The target is a bacterial polymerase beta nucleotidyltransferase domain-containing protein: MTDLNKLIEELNSELKKLYPDYNGVYFHGSRLKEKAQDDSDYDLVFIFNREIDWRFEEEIWRIVYNYDLKYNIIIDARIYSTTKIKSPLTPFKESVLSKSKYYAA

The starting design is a 75-residue minibinder: QAEEEGEGEEEEELEEKEELRSMIFFLRRIAFYSEKVEKYADSDDPDDQAYYMEYLEDLMRYMRDFEEFLEELAQ

Here is the predicted structure of the unmutated complex.
């Protein structure tokens, strides 16, 4: 059984040490809501105050993957900038912003 | 055997490992979002349609970025 709060605390601490512009993470998706019927991914949306390109996404993915291995889980990691999570706003982003648990770093 | 410091070989191996890791990154992201698109494509639920559109856009973006990555490797 995975301790979600411990997992997120470890992720926030590591990411903040490595990236001073890291803001935090939204926990979103079926495990939070009514659709927890299968072995769904842990949907995590990470927020940084910088432009996001694929090279940066790969860096974050490599860090997050260590937690996949440590906790024997699948993390669906999405990375947005502080501006891109809000603009352009989509129904998915509205759901993240309004229906997720947010864990500030 | 004691003379095998491998400076040039170590640098070449590092570059090959980084290229392979980036290749795997793209393949995994594309595969992941392809599965998400397929999962939500048959749903009549409006909330699922919002996820479908976002996942489809993510898939297309990673495919474009992957194309750019492959073009860089071919140079």
């Amino acid at each position: 059984m995975t301790d979600l709060n411990k997992l997120i605390e470890e992720l926030n601490s590591e990411l903040k040490k490595l990236y001073p512009d890291y803001n935090g993470v939204y926990f979103h998706g079926s495990r939070l809501k009514e659709k927890a019927q299968d072995d769904s991914d842990y949907d995590l949306v990470f927020i940084f105050n910088r432009e996001i390109d694929w090279r940066f996404e790969e860096e974050i993915w490599r860090i997050v993957y260590n937690y996949d291995l440590k906790y024997n889980i699948i993390i669906d990691a999405r990375i947005y900038s502080t501006t891109k999570i809000k603009s352009p706003l989509t129904p998915f982003k509205e759901s993240v912003l309004s229906k997720s648990k947010y864990y500030a770093a | 055997q004691a003379e095998e410091e491998g400076e040039g070989e170590e640098e070449e191996e590092l570059e090959e490992k980084e290229e392979l890791r980036s290749m795997i990154f793209f393949l995994r992201r594309i595969a992941f979002y392809s599965e998400k698109v397929e999962k939500y494509a048959d749903s009549d639920d409006p909330d699922d349609q919002a996820y479908y559109m976002e996942y489809l856009e993510d898939l297309m973006r990673y495919m474009r970025d992957f194309e750019e990555f492959l073009e860089e490797l071919a140079q």

Two binder helices cover the site. At one end, the target offers W54 and W61 among the charged R55, E57, E58 and R62. Its strand residues D76, R78 and Y80 lead toward a second nonpolar patch at P91 and F92. Every structure, gain and loss described here is a computational estimate, not a measurement.

## Variant 1: positions 51 and 54

Y51->V with E54->Y is predicted to be damaging. The short valine loses contact with target F92. The new tyrosine still touches F92 but lacks the glutamate's hydrogen bonds to target Y80 and T90, and the binder shifts. The starting design remains the reference, the best so far, on which each new variant builds.

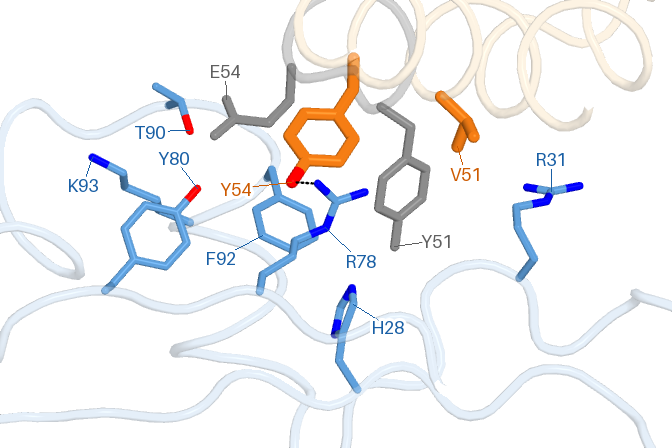
Y51->V and E54->Y near target Y80, T90 and F92, with old side chains gray, new ones orange and target residues blue. Dashes in these pictures mark polar contacts in a single prediction; the text goes by what most predictions agree on, which may be fewer bonds.

## Variant 2: positions 26 and 51

F26->L with Y51->K scores below the reference. Leucine still meets target W54, but lysine finds no lasting partner and the binder moves. Losing the tyrosine ring against target F92 may contribute.

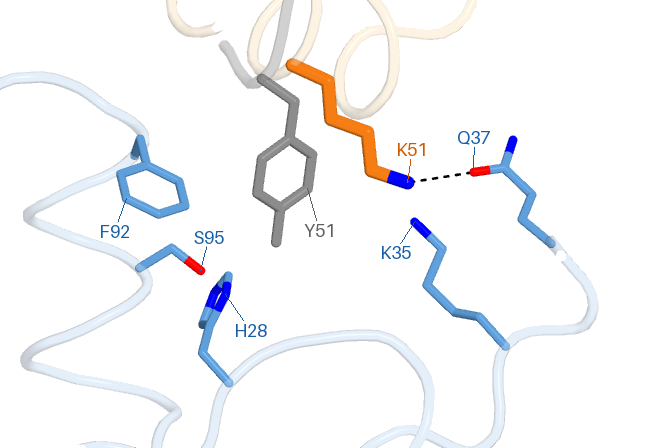
Y51->K near target H28, F92 and S95.

## Variant 3: positions 21 and 62

R21->Q with Y62->K is predicted to be advantageous. Glutamine removes a positive charge beside target R62, while lysine replaces a hydrogen bond to target E57 with a salt bridge. Either could help by matching the target's charges better. This variant becomes the reference.

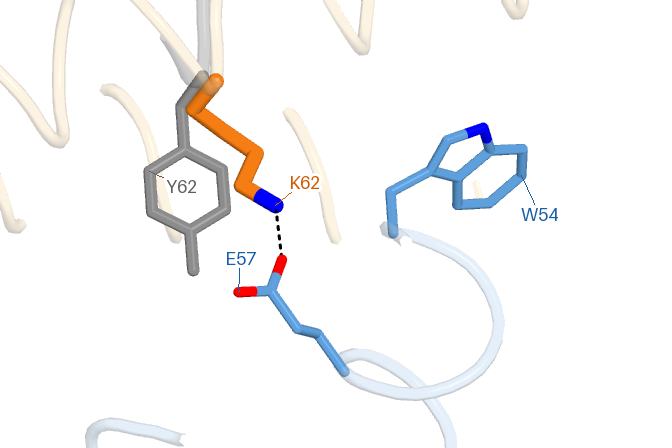
Y62->K near target W54 and E57.

## Variant 4: positions 54 and 69

E54->M with F69->Y is expected to hurt. Either ring at 69 rests on target W54. Methionine stays against target R78 and F92 but loses the hydrogen bonds to Y80 and T90, suggesting that packing alone is insufficient here.

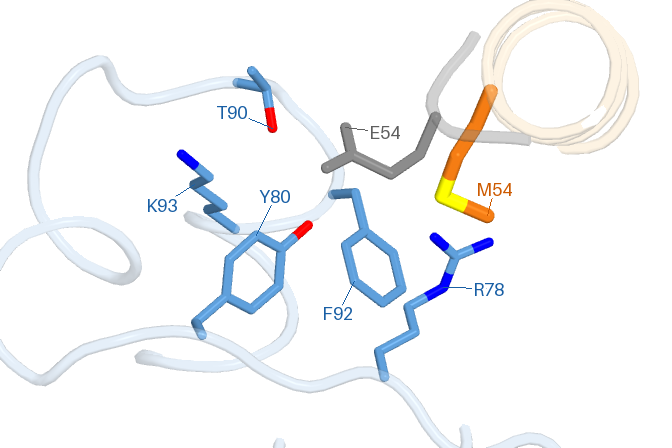
E54->M near target R78, Y80, T90 and F92.

## Variant 5: positions 28 and 29

R28->F with R29->M brings a predicted gain. In the reference, binder R28 has no lasting contact, whereas phenylalanine reaches target W61. Methionine preserves position 29's contact with that tryptophan, whose broad ring plausibly prefers nonpolar neighbors. Both swaps are carried forward.

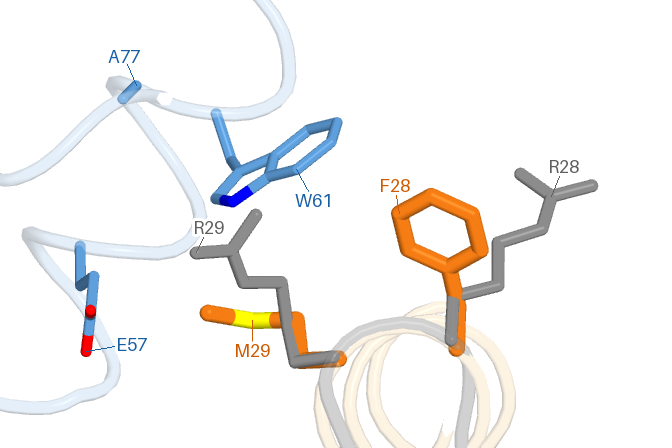
R28->F and R29->M near target E57, W61 and A77.

## Variant 6: positions 32 and 55

F32->Y with Y55->H is computed to be unfavorable. Tyrosine adds a hydrogen bond to target D41 and touches W61. Histidine hydrogen-bonds to target D76 and R78, though it gives up packing against D76. These contacts do not readily explain the loss.

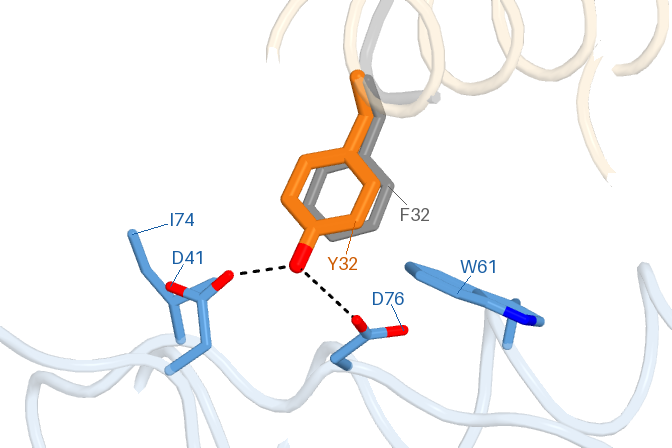
F32->Y near target D41, W61 and D76.

## Variant 7: positions 54 and 58

E54->K with D58->E is predicted to be severely damaging, and the binder cannot be placed reliably. Both original acids contact target R78, with binder D58 forming a salt bridge. Lysine may repel that arginine, and the longer acid may fit poorly.

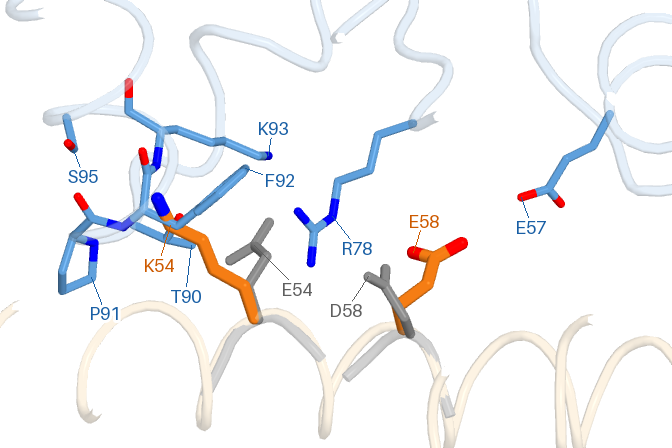
E54->K and D58->E, overlaid on the reference pose, near target E57, R78 and F92.

## Variant 8: positions 22, 33, 54 and 61

S22->V, Y33->H, E54->K and R61->N together score far below the reference. No dependable binding arrangement emerges. The swaps remove the serine that hydrogen-bonds to target E58 and the arginine paired with target E57, so the repeated charge reversal at 54 is only one suspect.

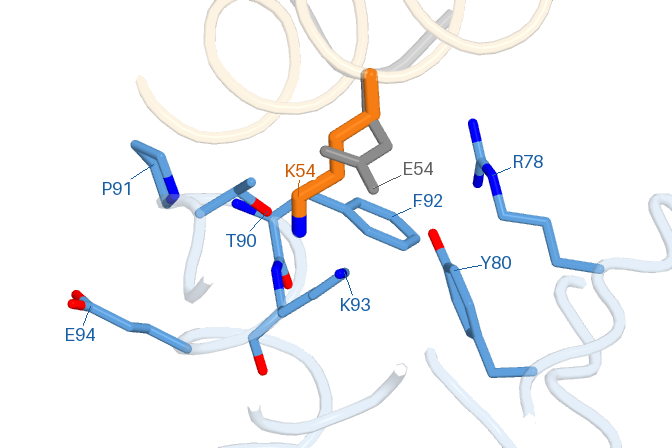
E54->K, overlaid on the reference pose, near target R78, Y80 and T90.

## Variant 9: positions 26, 29, 32 and 65

F26->Y, M29->W, F32->Y and D65->Y give a large predicted loss. The binder shifts: position 26 leaves target W54 for E58 and W61, while positions 28 and 29 both lose target W61. Every replacement is bulkier, so crowding is a plausible cause.

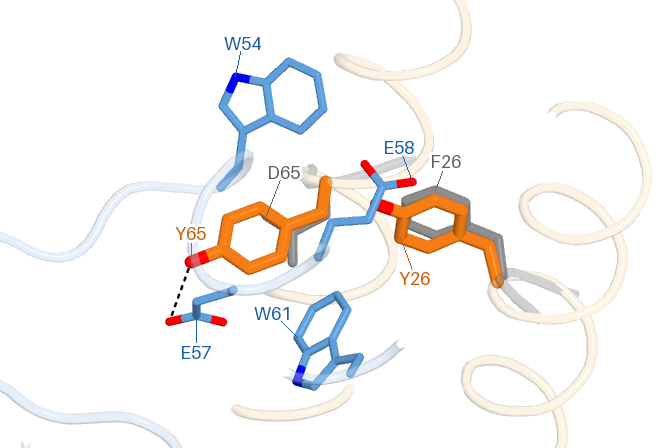
F26->Y and D65->Y near target W54, E57, E58 and W61, with the old binder overlaid on the new pose.

## Variant 10: positions 26, 32, 58 and 68

F26->E, F32->L, D58->G and E68->D are expected to hurt badly, and leave the binder's placement uncertain. The rings that met target W54 and D76 are gone, as is the acid paired with target R78. Glycine may also destabilize the second helix.

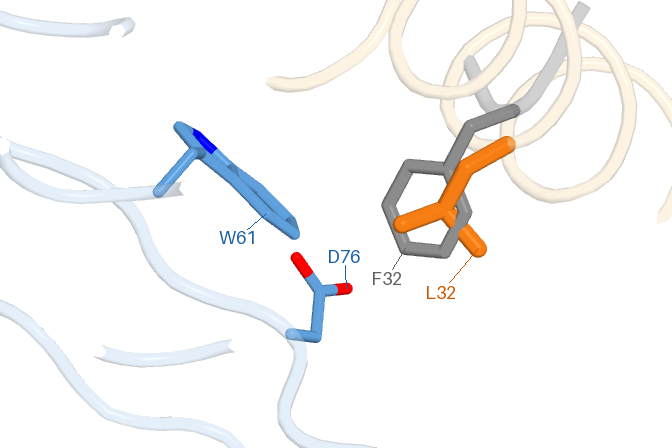
F32->L near target W61 and D76.

## Variant 11: positions 32, 33, 47 and 55

F32->Y, Y33->N, D47->E and Y55->H are computed to be favorable. Binder Y32 hydrogen-bonds to target D41 and D76, and binder N33 and H55 both do so to target R78. The longer acid at 47 keeps its salt bridge to target K99 and also reaches H28 and S95.

Variant 6 makes two of these swaps on the same reference and loses, so the difference lies with position 33, 47 or both. All four swaps enter the reference.

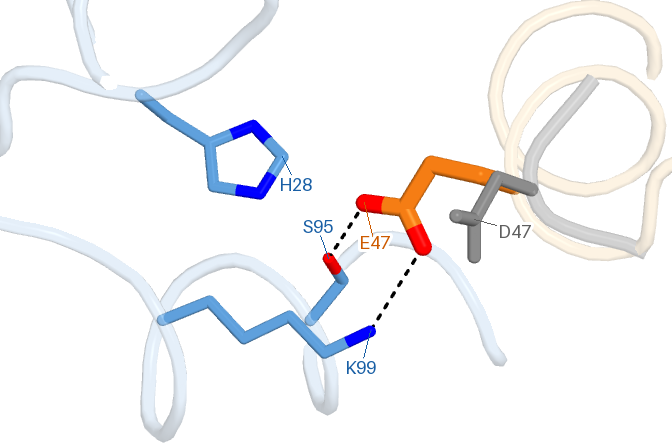
D47->E near target H28, S95 and K99.

## Variant 12: positions 21 and 29

Q21->I with M29->V is predicted to be strongly damaging. Isoleucine touches target R62 but cannot supply glutamine's hydrogen bond. Valine still meets target W61, yet the binder shifts and its F25 loses target E57 and E58. Both replacements branch close to the backbone, which may suit this helix poorly.

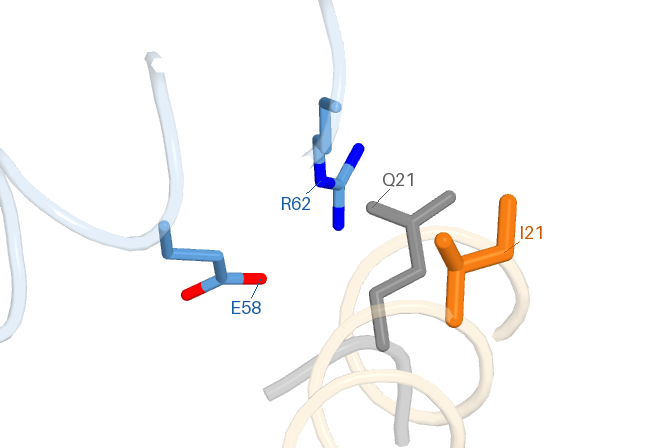
Q21->I near target E58 and R62.

## Variant 13: positions 21, 33, 36 and 65

Q21->E, N33->E, K36->R and D65->V score far below the reference. New salt bridges join binder E33 to target R78 and binder R36 to target D76, and valine stays on target W54. However, position 21 loses its hydrogen bond to target R62, and binder Y51 loses target D43. The added charge pairs apparently fail to compensate.

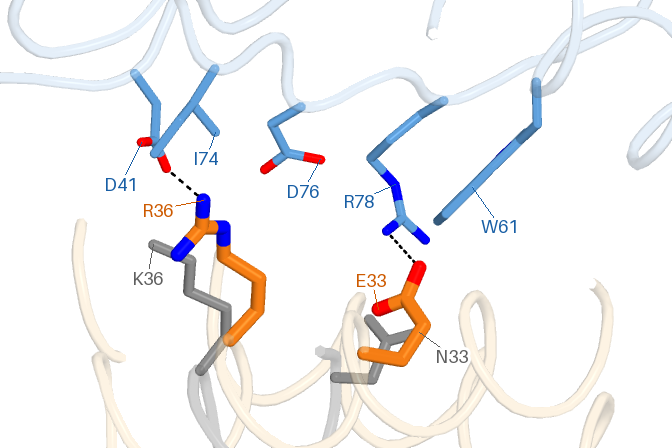
N33->E and K36->R near target D41, D76 and R78.

## Variant 14: positions 36, 47, 58 and 65

K36->H, E47->M, D58->Y and D65->N produce a large predicted loss, with no trustworthy model of the complex. The first three remove the charges paired with target D41, K99 and R78, respectively. That probably outweighs any relief from neutralizing binder D65 beside target E57.

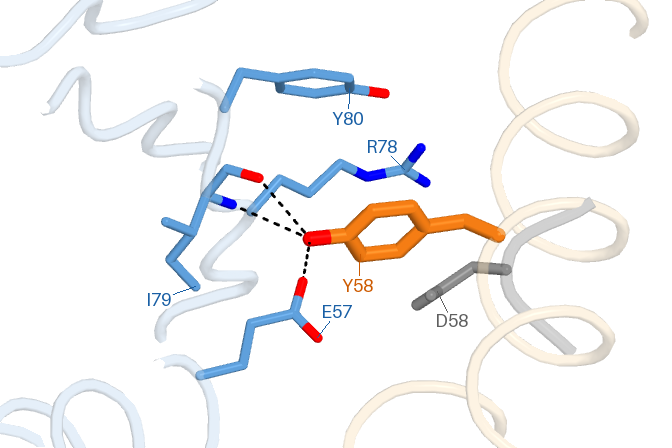
D58->Y near target E57, R78 and Y80.

## Variant 15: positions 25, 55, 58 and 72

F25->V, H55->Y, D58->Y and E72->L are computed to be highly unfavorable. Binder F25 spans target W54, E57, E58 and W61, whereas valine holds none of them. Salt bridges to target R78 and R55 vanish, and the binder moves, with both new tyrosines against target W54.

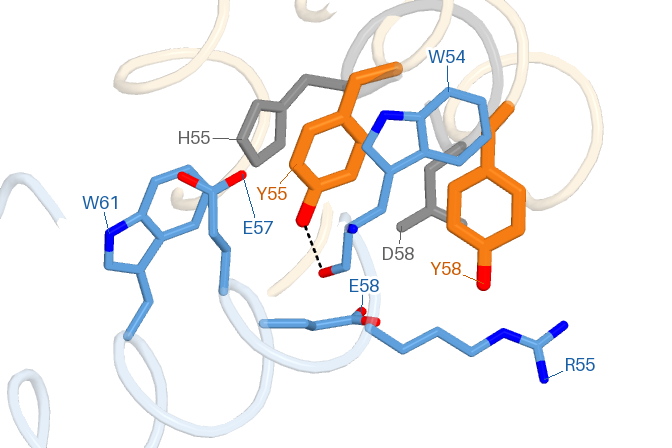
H55->Y and D58->Y near target W54 and W61, with the old binder overlaid on the new pose.

## Variant 16: positions 26, 47, 54 and 62

F26->V, E47->D, E54->V and K62->E are expected to hurt greatly. Position 26 loses target W54, position 54 loses its hydrogen bond to target Y80, and the charge reversal at 62 breaks the pairing with target E57. Aspartate at 47 pairs with target K33 and K99 but gives up the hydrogen bonds to H28 and S95.

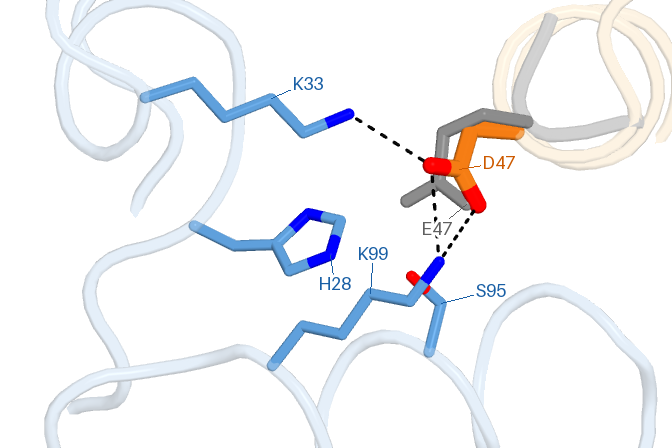
E47->D near target H28, K33, S95 and K99.

## The resulting design

Variant 11 is the best overall and is predicted to be far better than the start. It carries R21->Q, R28->F, R29->M, F32->Y, Y33->N, D47->E, Y55->H and Y62->K.

Its sequence is: QAEEEGEGEEEEELEEKEELQSMIFFLFMIAYNSEKVEKYADSDDPEDQAYYMEHLEDLMRKMRDFEEFLEELAQ

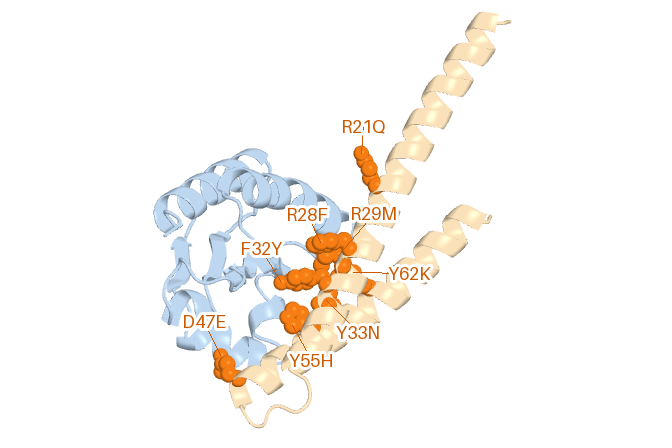
The final complex, with the target pale blue, the binder pale orange and side chains that differ from the start as orange spheres.

## What this target wants

The swaps come in groups, so preferences at single positions are inferences. Around target W54 and W61, the predictions favor a nonpolar binder face of F25, F26, F28 and M29, bordered by a neutral, polar Q21 beside target R62.

Elsewhere they favor matched polar partners. Binder acids at 47, 54 and 58 meet target K99, Y80 and R78, respectively, while basic side chains at 36, 61 and 62 meet target D41 or E57. Binder Y32, N33 and H55 supply hydrogen bonds around target D76 and R78, and binder Y51 lays a ring against target F92.

The predictions disfavor combinations that shrink the rings at 25, 26 or 51, replace the acids at 54 or 58, or add bulk at several sites around the tryptophans. Extra hydrogen bonds or salt bridges do not ensure a predicted gain, especially when existing contacts give way.